Comparing nanobody variants against HtxG

The target is HtxG, a putative C-P lyase subunit protein from Stutzerimonas stutzeri.

Target sequence: MMNETGMAAAPAEAAWRIWQAPRQQTAFRQLMTAFSYPGRVVPLADGAESALLLVLTTLVDSACALADPLHALSSDDLRRLGVRSASVEAAEFVLADGNRLLEATPRLGSLENPEQGATVVMRVSRFGEGPHLRLTGPGIQHEQVLQVSGIDPGWWKQRSEWNAHFPLGVDLILVSGHEVAVLPRTTHINLKGAH

Starting nanobody, numbered sequentially along the chain: QVQLQESGGGLVQAGGSLRLSCTTSGFTRRFFATSWFRQAPGEEREFVGEIFVAFNFIRYADSVKGRFTISRDNAKNTFYLQMNSLKTEDTAVYYCARRFGLYFSPGPSFFSPWGQGTQVTVSS

Folding the sequences together gives this model.
Amino acid sequence: MMNETGMAAAPAEAAWRIWQAPRQQTAFRQLMTAFSYPGRVVPLADGAESALLLVLTTLVDSACALADPLHALSSDDLRRLGVRSASVEAAEFVLADGNRLLEATPRLGSLENPEQGATVVMRVSRFGEGPHLRLTGPGIQHEQVLQVSGIDPGWWKQRSEWNAHFPLGVDLILVSGHEVAVLPRTTHINLKGAH
Amino acid sequence: QVQLQESGGGLVQAGGSLRLSCTTSGFTRRFFATSWFRQAPGEEREFVGEIFVAFNFIRYADSVKGRFTISRDNAKNTFYLQMNSLKTEDTAVYYCARRFGLYFSPGPSFFSPWGQGTQVTVSS
Repeated sequence: MMNETGMAAAPAEAAWRIWQAPRQQTAFRQLMTAFSYPGRVVPLADGAESALLLVLTTLVDSACALADPLHALSSDDLRRLGVRSASVEAAEFVLADGNRLLEATPRLGSLENPEQGATVVMRVSRFGEGPHLRLTGPGIQHEQVLQVSGIDPGWWKQRSEWNAHFPLGVDLILVSGHEVAVLPRTTHINLKGAH
Repeated sequence: QVQLQESGGGLVQAGGSLRLSCTTSGFTRRFFATSWFRQAPGEEREFVGEIFVAFNFIRYADSVKGRFTISRDNAKNTFYLQMNSLKTEDTAVYYCARRFGLYFSPGPSFFSPWGQGTQVTVSS
């Protein structure tokens, strides 16, 4: 992104692109793709950009509540996002790490207001390594395979319990490096026979 | 908690125009979309179009593209469906609904809540 003078931004200014509406509009379209095709690994960030932070700058606003129990964000980034800090049980967005199970249940929403179910943004180790997840559901023609490492297997049991009563549940955005993959609450995960 | 109310339906001659409104109460978020659906007697609800709060991104069903326009008044939490060049086939109850999440499946199970609906009747 160029500044108002048309000059190429310095390296630190280029990292600030994620706080600007044009970059966020592009990222929103990328996230729409990721949600439309669950389990597809989608490039999101590049260069010095943090994909985790870009997901947040694109999706949240000052009215949102965010839980960051593992302190993944700096105080400056939290301030710039303008979100309210909240517990895991109360937040609309929950930051997580795949190697650590949540100690509390995120918001699942209600039959009347399923949109109040939380979005969990989870750091994972790498796409293309580790166990194979076989995915079915809306947005998947037959079967989508997602290979990803850095997720404690207990996450799948927790997720299954959270999403047991559609439309209640949580949506999961996996982040590694500059890439994302999404597991909406509607996606069924079959772990048997994965390679 | 979030409620949607349609208004502006009525009787109009083919070739005419009509503007529907959807007023929302409750909170909003950047990733929310408000969608318009319609249902003719004996048929399933049909997606008409939607607008996302983020960047006013808008999508339309092919059957209405070029004839219908969706817009938003941020100050009033109101969404509009401007329907031009109306055809008798456009006769239906029109609903607005909130898309929960960023799912792009056309099925109505991905929407909650729904408005009560407003009747549009296009006479020949």

Every structure here is a computer model, and every binding outcome is a prediction drawn from those models, not a measurement.

Problem: Should the change L102I, in the nanobody's CDR3 loop, be avoided?

Solution: Yes, predicted binding drops. Both side chains rest against target F35, but with isoleucine the binder shifts, and its F31 loses touch with target F93. Isoleucine branches closer to the backbone, which may fit this spot less well. The starting design remains the current lead.

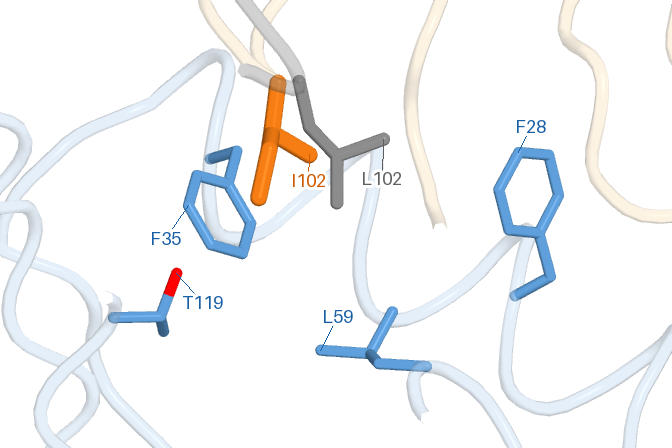
L102I beside target F28, F35, L59 and T119, with the old side chain in gray, the new one in orange and target residues in blue. Dashes in these pictures mark polar contacts in a single prediction; the text goes by what most predictions agree on, which may be fewer bonds.

Problem: Assume F104M is introduced in CDR3. Is binding predicted to drop?

Solution: No, it is predicted to stay level, so the change is not kept. Phenylalanine lies against target M32 and F35. Methionine keeps M32 and trades F35 for target S36, which also hydrogen bonds to its backbone. Either hydrophobic side chain seems acceptable along this helix.

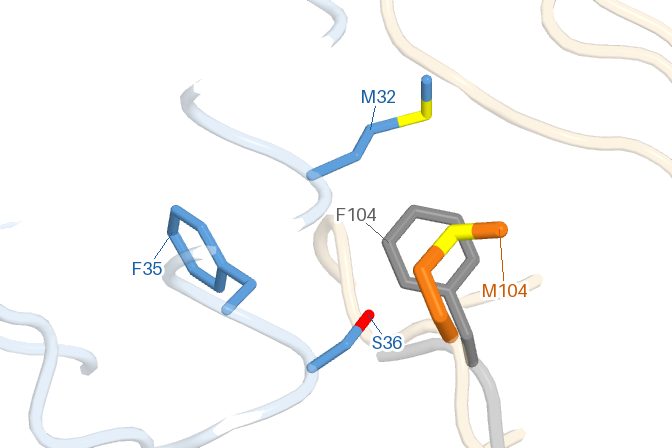
F104M with target M32, F35 and S36.

Problem: Would swapping the current lead for a design with R30D in CDR1 and F55H and F57Y in CDR2 improve binding?

Solution: No, it is a large predicted setback. In the lead, R30 hydrogen bonds to target Q24 and T57 and sits against D61, while binder F55 and F57 cover the target stretch from A21 to M32. The variant cannot be placed reliably, so its contacts are unknown. An aspartate might be repelled by D61, and histidine offers target F28 less hydrophobic surface, but neither idea is tested alone.

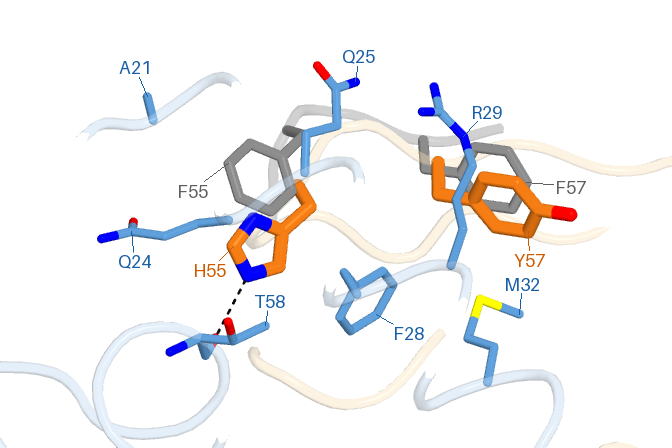
F55H and F57Y near target Q24, Q25, F28 and M32.

Problem: Does F27Q, in CDR1, weaken or strengthen the binder's grip?

Solution: Neither, the modelled grip is essentially unchanged, and the lead stands. Phenylalanine only grazes target Q116 and glutamine finds no lasting partner, so there is probably little to lose.

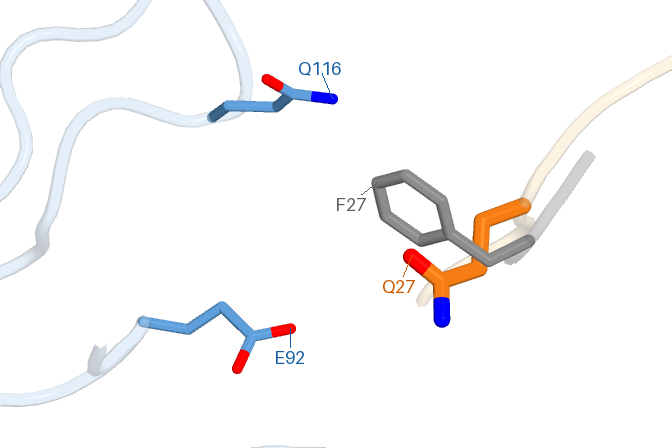
F27Q with target E92 and Q116.

Problem: Do the CDR3 changes F100Y, L102N and Y103Q weaken the interaction?

Solution: No, the computed interaction is about the same, and none is kept. Y100 retains target P114 and E115 but lets go of F166 and P167. Q103 gives up the tyrosine's hydrogen bonds to target D171 and R185 and bonds to T186. Binder N102 stays on target F35 while adding hydrogen bonds to T119 and, through its backbone, D171. The new polar contacts may offset the losses.

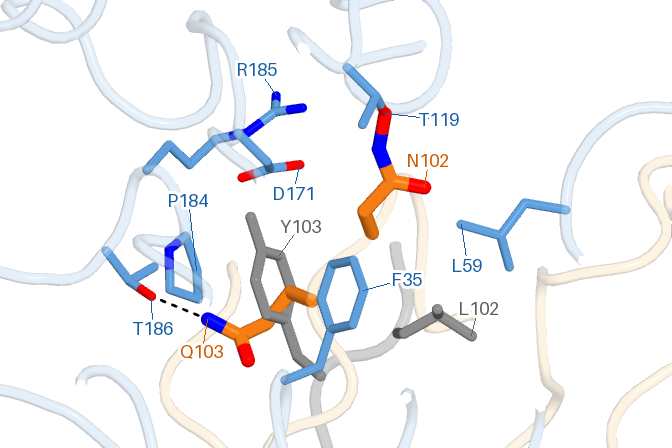
Y103Q and L102N among target F35, T119, D171, P184 and T186.

Problem: Should the CDR3 combination Y103G, F104M and S112A be avoided?

Solution: Not necessarily; it is predicted to be neutral, leaving the lead in place. Glycine removes the ring that meets target D171, P184 and R185. M104 moves to target S36, and A112 touches target P114 as serine does. The contacts do not explain why losing so well connected a tyrosine costs so little.

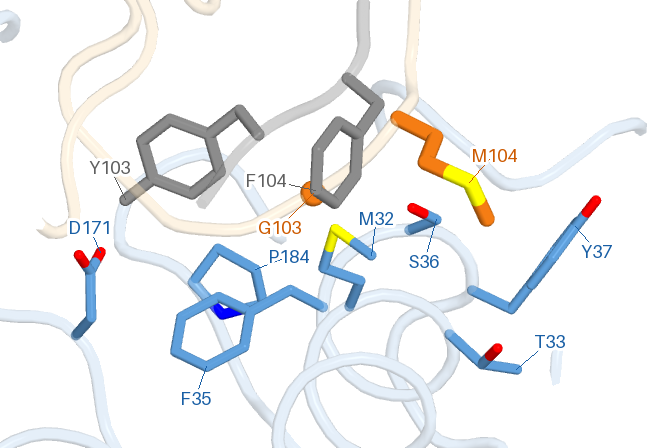
Y103G and F104M near target M32, F35, S36, D171 and P184.

Problem: Assume R30Q, F100V and L102I are introduced. Is binding predicted to drop?

Solution: Yes, it is predicted to drop steeply, and the model settles on no trustworthy arrangement. The design removes the positive charge beside target D61 and the ring spanning target P114, E115, F166 and P167. L102I is already unfavorable alone, and the other changes plausibly add to the damage.

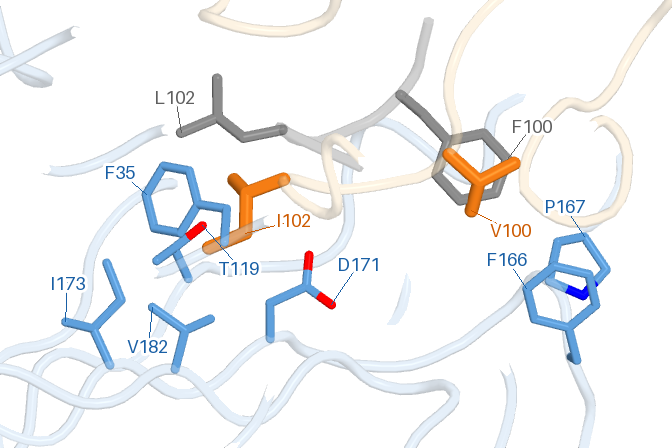
L102I and F100V with target F35, T119, F166 and P167.

Problem: Would replacing the current lead with the R29Y, F52L and F104Y variant be an improvement?

Solution: No, predicted binding is far worse. In the lead, binder R29 in CDR1 forms a salt bridge with target E92, while F52 in CDR2 and F104 together cover target F28, M32 and F35. Losing that charge and reshaping the hydrophobic cover could both hurt, but the variant's placement is too uncertain to tell.

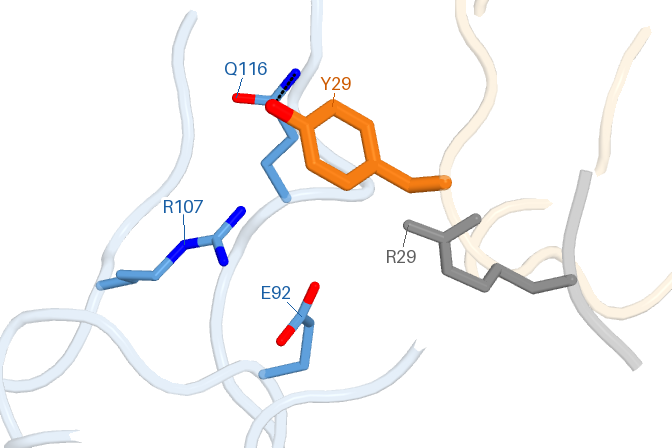
R29Y near target E92, R107 and Q116, with the old binder laid onto the new pose.

Problem: Do F32L, F52Y and S112G, one in each CDR, loosen or tighten the grip?

Solution: They tighten the predicted grip, and this design becomes the current lead. L32 still meets target E115, Y52 still covers target F28 and M32, and G112 eases away from target P114. Elsewhere, binder F100 reaches target R185 and the L102 backbone bonds to target D171, though binder F57 loses its contacts. CDR3 may be seated better, but no single change can claim the gain.

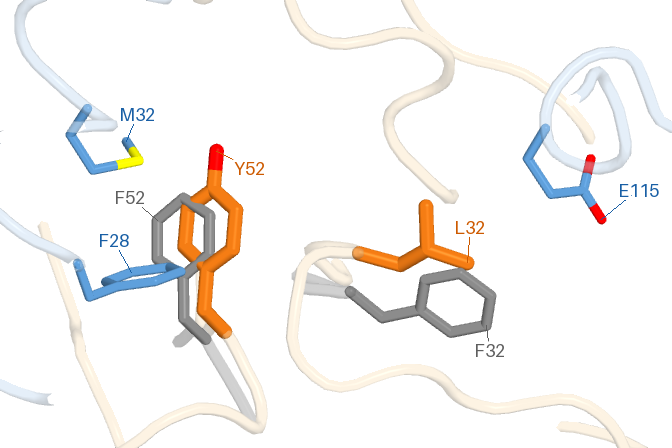
F52Y and F32L with target F28, M32 and E115.

Problem: Does adding F31G in CDR1, with Y103S and F110Y in CDR3, weaken the interaction?

Solution: No, it is essentially unaffected in the prediction, and the lead holds. Glycine gives up packing against target L59 and F93. Y103, which in this lead lies by target P38, P138, G139 and P184, becomes a serine that hardly reaches the surface. Y110 keeps target P138 and T186 and adds F166, perhaps compensating in part.

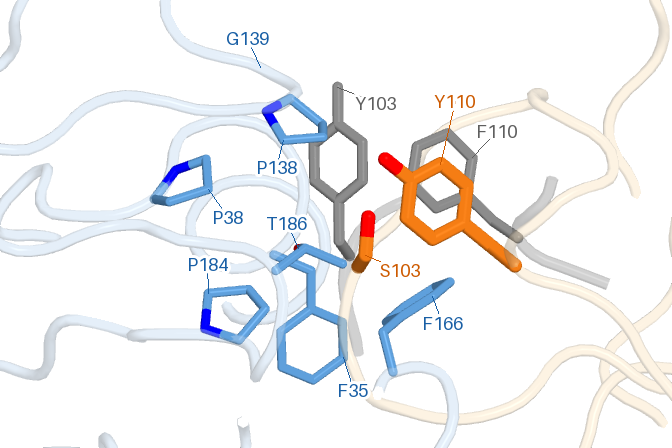
Y103S and F110Y near target P138, F166, P184 and T186.

Problem: Should F31I, Y103S and G112A be avoided as a set?

Solution: Not necessarily; the computed effect is neutral, and they are not carried forward. I31 only brushes target L59 and F93, where phenylalanine packs. S103 keeps just target P184, and position 112 stays marginal. Binder R59 gains contacts with target M32 and S36, which may balance the smaller side chains.

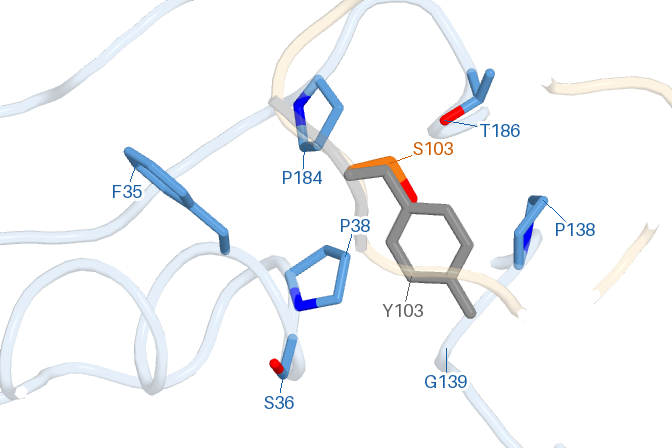
Y103S with target P38, P138, G139 and P184.

Problem: Suppose Y52F, Y103S and F104M are introduced. Is binding predicted to drop?

Solution: No, it is predicted to rise, making this the current lead. Position 52 covers target F28 and M32 with or without its hydroxyl, and S103 sheds most of the tyrosine's contacts. M104 lies along target M32, F35 and S36, where phenylalanine packs only against M32, and binder F57 regains M32. A flexible methionine may follow this helix more closely, but F104M is neutral in the starting design, so any benefit would depend on its surroundings.

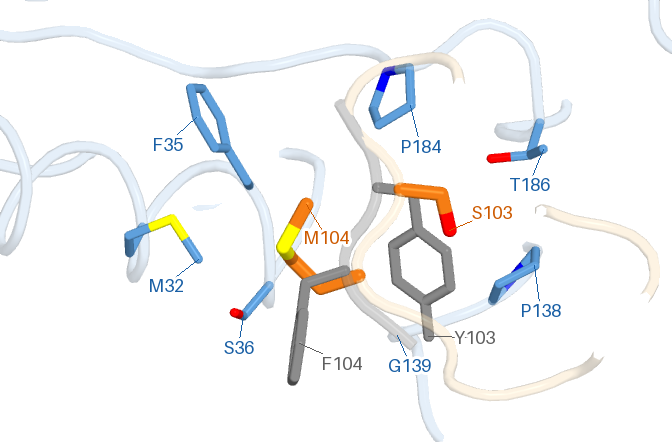
Y103S and F104M beside target M32, F35, S36 and P184.

Problem: Would moving to a design with F31L, F52Y and S105Y improve binding?

Solution: Yes, it is a slight predicted improvement and takes over as the current lead. L31 keeps target L59 and F93 and adds F35, while Y52 has the same partners as before. In CDR3, Y105 rests on target P138, which serine scarcely reaches. Aromatic rings often pack well on proline, though that contribution is not isolated here.

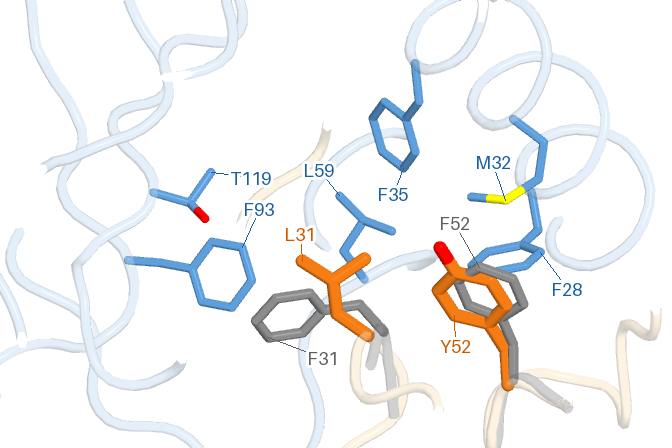
F31L and F52Y among target F28, M32, F35, L59 and F93.

Problem: Does S103W weaken or strengthen the binder's hold?

Solution: It strengthens the modelled hold, and the change joins the current lead. Serine touches only target P184, whereas tryptophan spans F35, D171, P184 and R185. The broad ring probably fills space that serine leaves open. Other contacts move too: the backbone of binder V2 bonds to target N113, and binder R29 loses its salt bridge to target E92. The gain belongs to this change, but may not all be local.

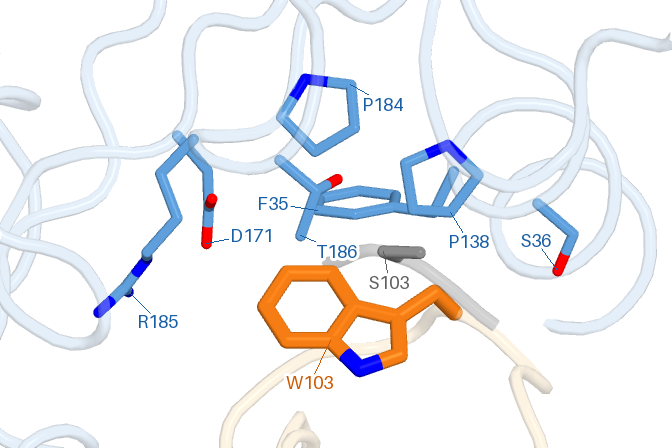
S103W with target F35, D171, P184 and R185.

Problem: Do R30K, W103G and F110Y weaken the interaction?

Solution: No, the predicted interaction is about level, so the lead is retained. Like arginine, K30 bonds to the target backbone at T57 and T58, and it adds V60. Y110 keeps the phenylalanine's partners, while G103 loses nearly all the tryptophan's packing. The lysine contacts and a restored salt bridge from binder R29 to target E92 may compensate, suggesting that tryptophan is helpful but dispensable.

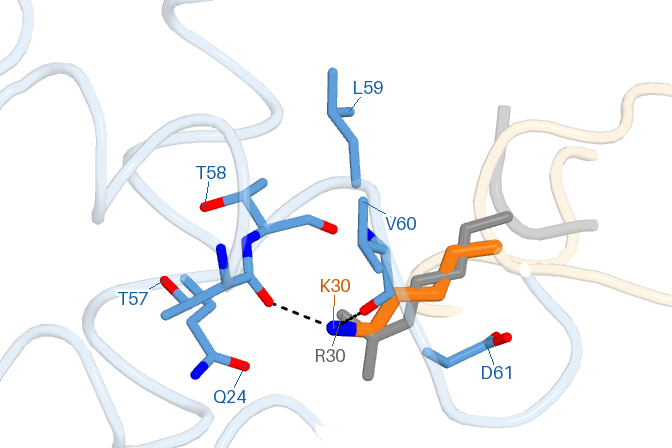
R30K beside target T57, T58, V60 and D61.

Problem: Should A54Q in CDR2, together with F100Y and G112N, be avoided?

Solution: Yes, computed binding falls. Alanine sits against target F28, which the longer, polar glutamine only skims, and Y100 loses target R185. N112 gains hydrogen bonds to the target backbone at L111 and E112, but these do not rescue the design. Lost packing may outweigh them.

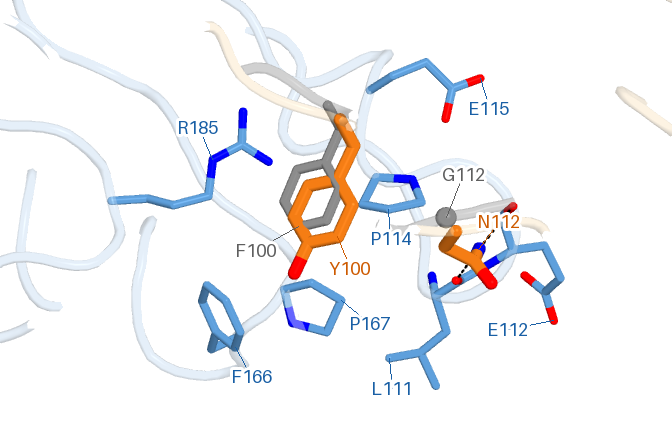
F100Y and G112N near target L111, E112, P114, F166 and R185.

Problem: Assume the binder takes R29N, L102W and Y105Q. Is binding predicted to drop?

Solution: Yes, it is predicted to fall sharply, and the binder repositions. N29 loses the arginine's contacts with target C64, E92 and E115. Leucine at 102 nestles among target F28, L31, M32 and F35, whereas tryptophan keeps F35 and turns toward L59, F93 and T119. Q105 retains target P138 but loses the tyrosine's hydrogen bonds to the backbone of F35, S36 and P138, bonding to G139 instead. Any of these changes could contribute.

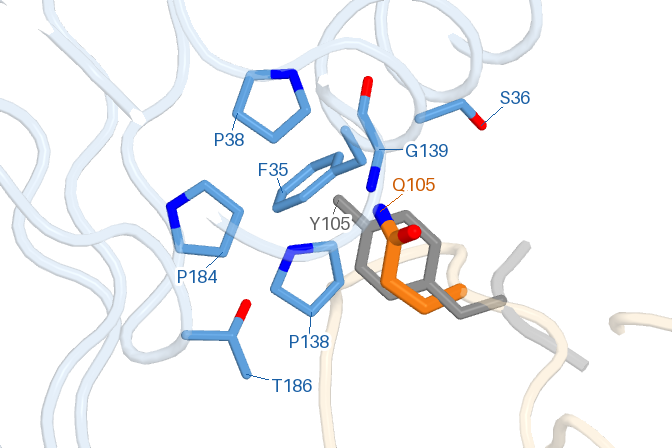
Y105Q with target F35, S36, P138 and G139.

Problem: Would trading the current lead for the R30N, F100Q and M104D variant improve binding?

Solution: No, the prediction is a major setback, with the binder displaced. N30 no longer reaches the backbone of target T57 and T58. Q100 gains hydrogen bonds but leaves target F166, P167 and R185, and D104 loses target M32 and S36. Polar side chains probably suit the hydrophobic parts of these surfaces poorly, although the effects cannot be separated.

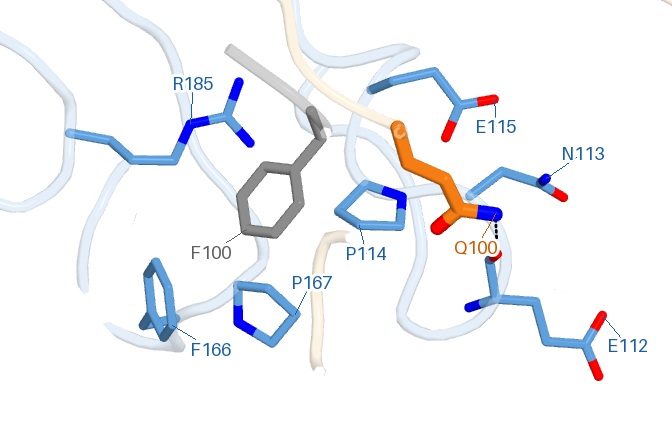
F100Q near target E112, P114, E115, F166 and P167.

Problem: Do F55L, F57K and L102Y weaken or strengthen the grip?

Solution: They weaken the predicted grip and are set aside. L55 keeps target Q25 and F28 but loses A21 and Q24, and K57 leaves target M32 without finding a stable partner. Y102 gives up target L31 and M32 while picking up L59. Thinner hydrophobic coverage of this helical face is a plausible cause.

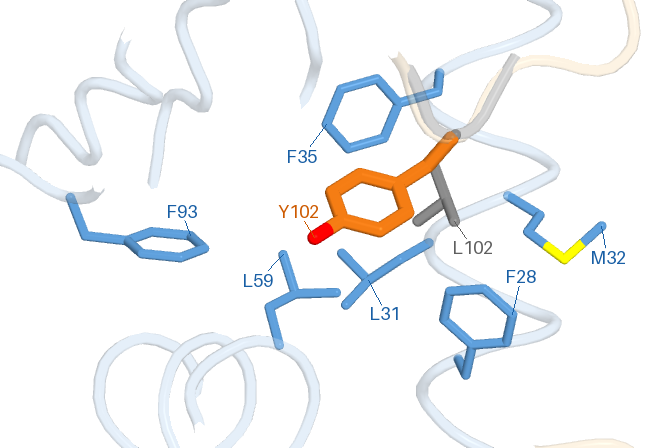
L102Y among target F28, L31, M32, F35 and L59.

The best design overall is the lead established by S103W. It differs from the start by F31L, F32L, F52Y, Y103W, F104M, S105Y and S112G, and it is predicted to bind far better, with a confidently modelled interface.

Final sequence: QVQLQESGGGLVQAGGSLRLSCTTSGFTRRLLATSWFRQAPGEEREFVGEIYVAFNFIRYADSVKGRFTISRDNAKNTFYLQMNSLKTEDTAVYYCARRFGLWMYPGPSFFGPWGQGTQVTVSS

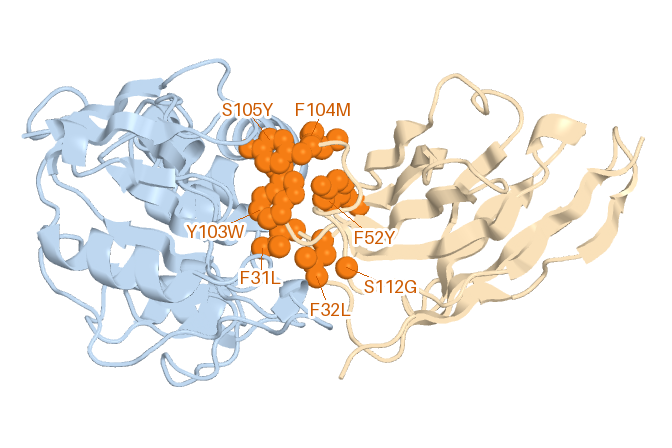
The final complex, with the target in pale blue, the binder in pale orange and side chains that differ from the start as orange spheres.

Against HtxG, the predictions favor hydrophobic coverage of the helical face bearing target F28, M32 and F35. The binder supplies it with aromatic rings at 52, 55 and 57, a small alanine at 54, leucine at 102 and methionine or phenylalanine at 104. They also favor CDR3 aromatics against the target's prolines: F100 on P114 and P167, W103 on P184, and Y105 and F110 on P138. In CDR1, long, positively charged side chains fare best, with arginine at 29 near target E92 and arginine or lysine at 30 near target T57, T58 and D61.

Binder positions 27, 31 and 103 appear more forgiving, although tryptophan is predicted to beat serine at 103. The clearest change to avoid is L102I, which lowers predicted binding by itself. The models also disfavor designs that remove the positive charge at 29 or 30, drop the ring at 52, 55 or 100, put a bulky aromatic at 102 or place an acid at 104, though those warnings all come from changes made in combination.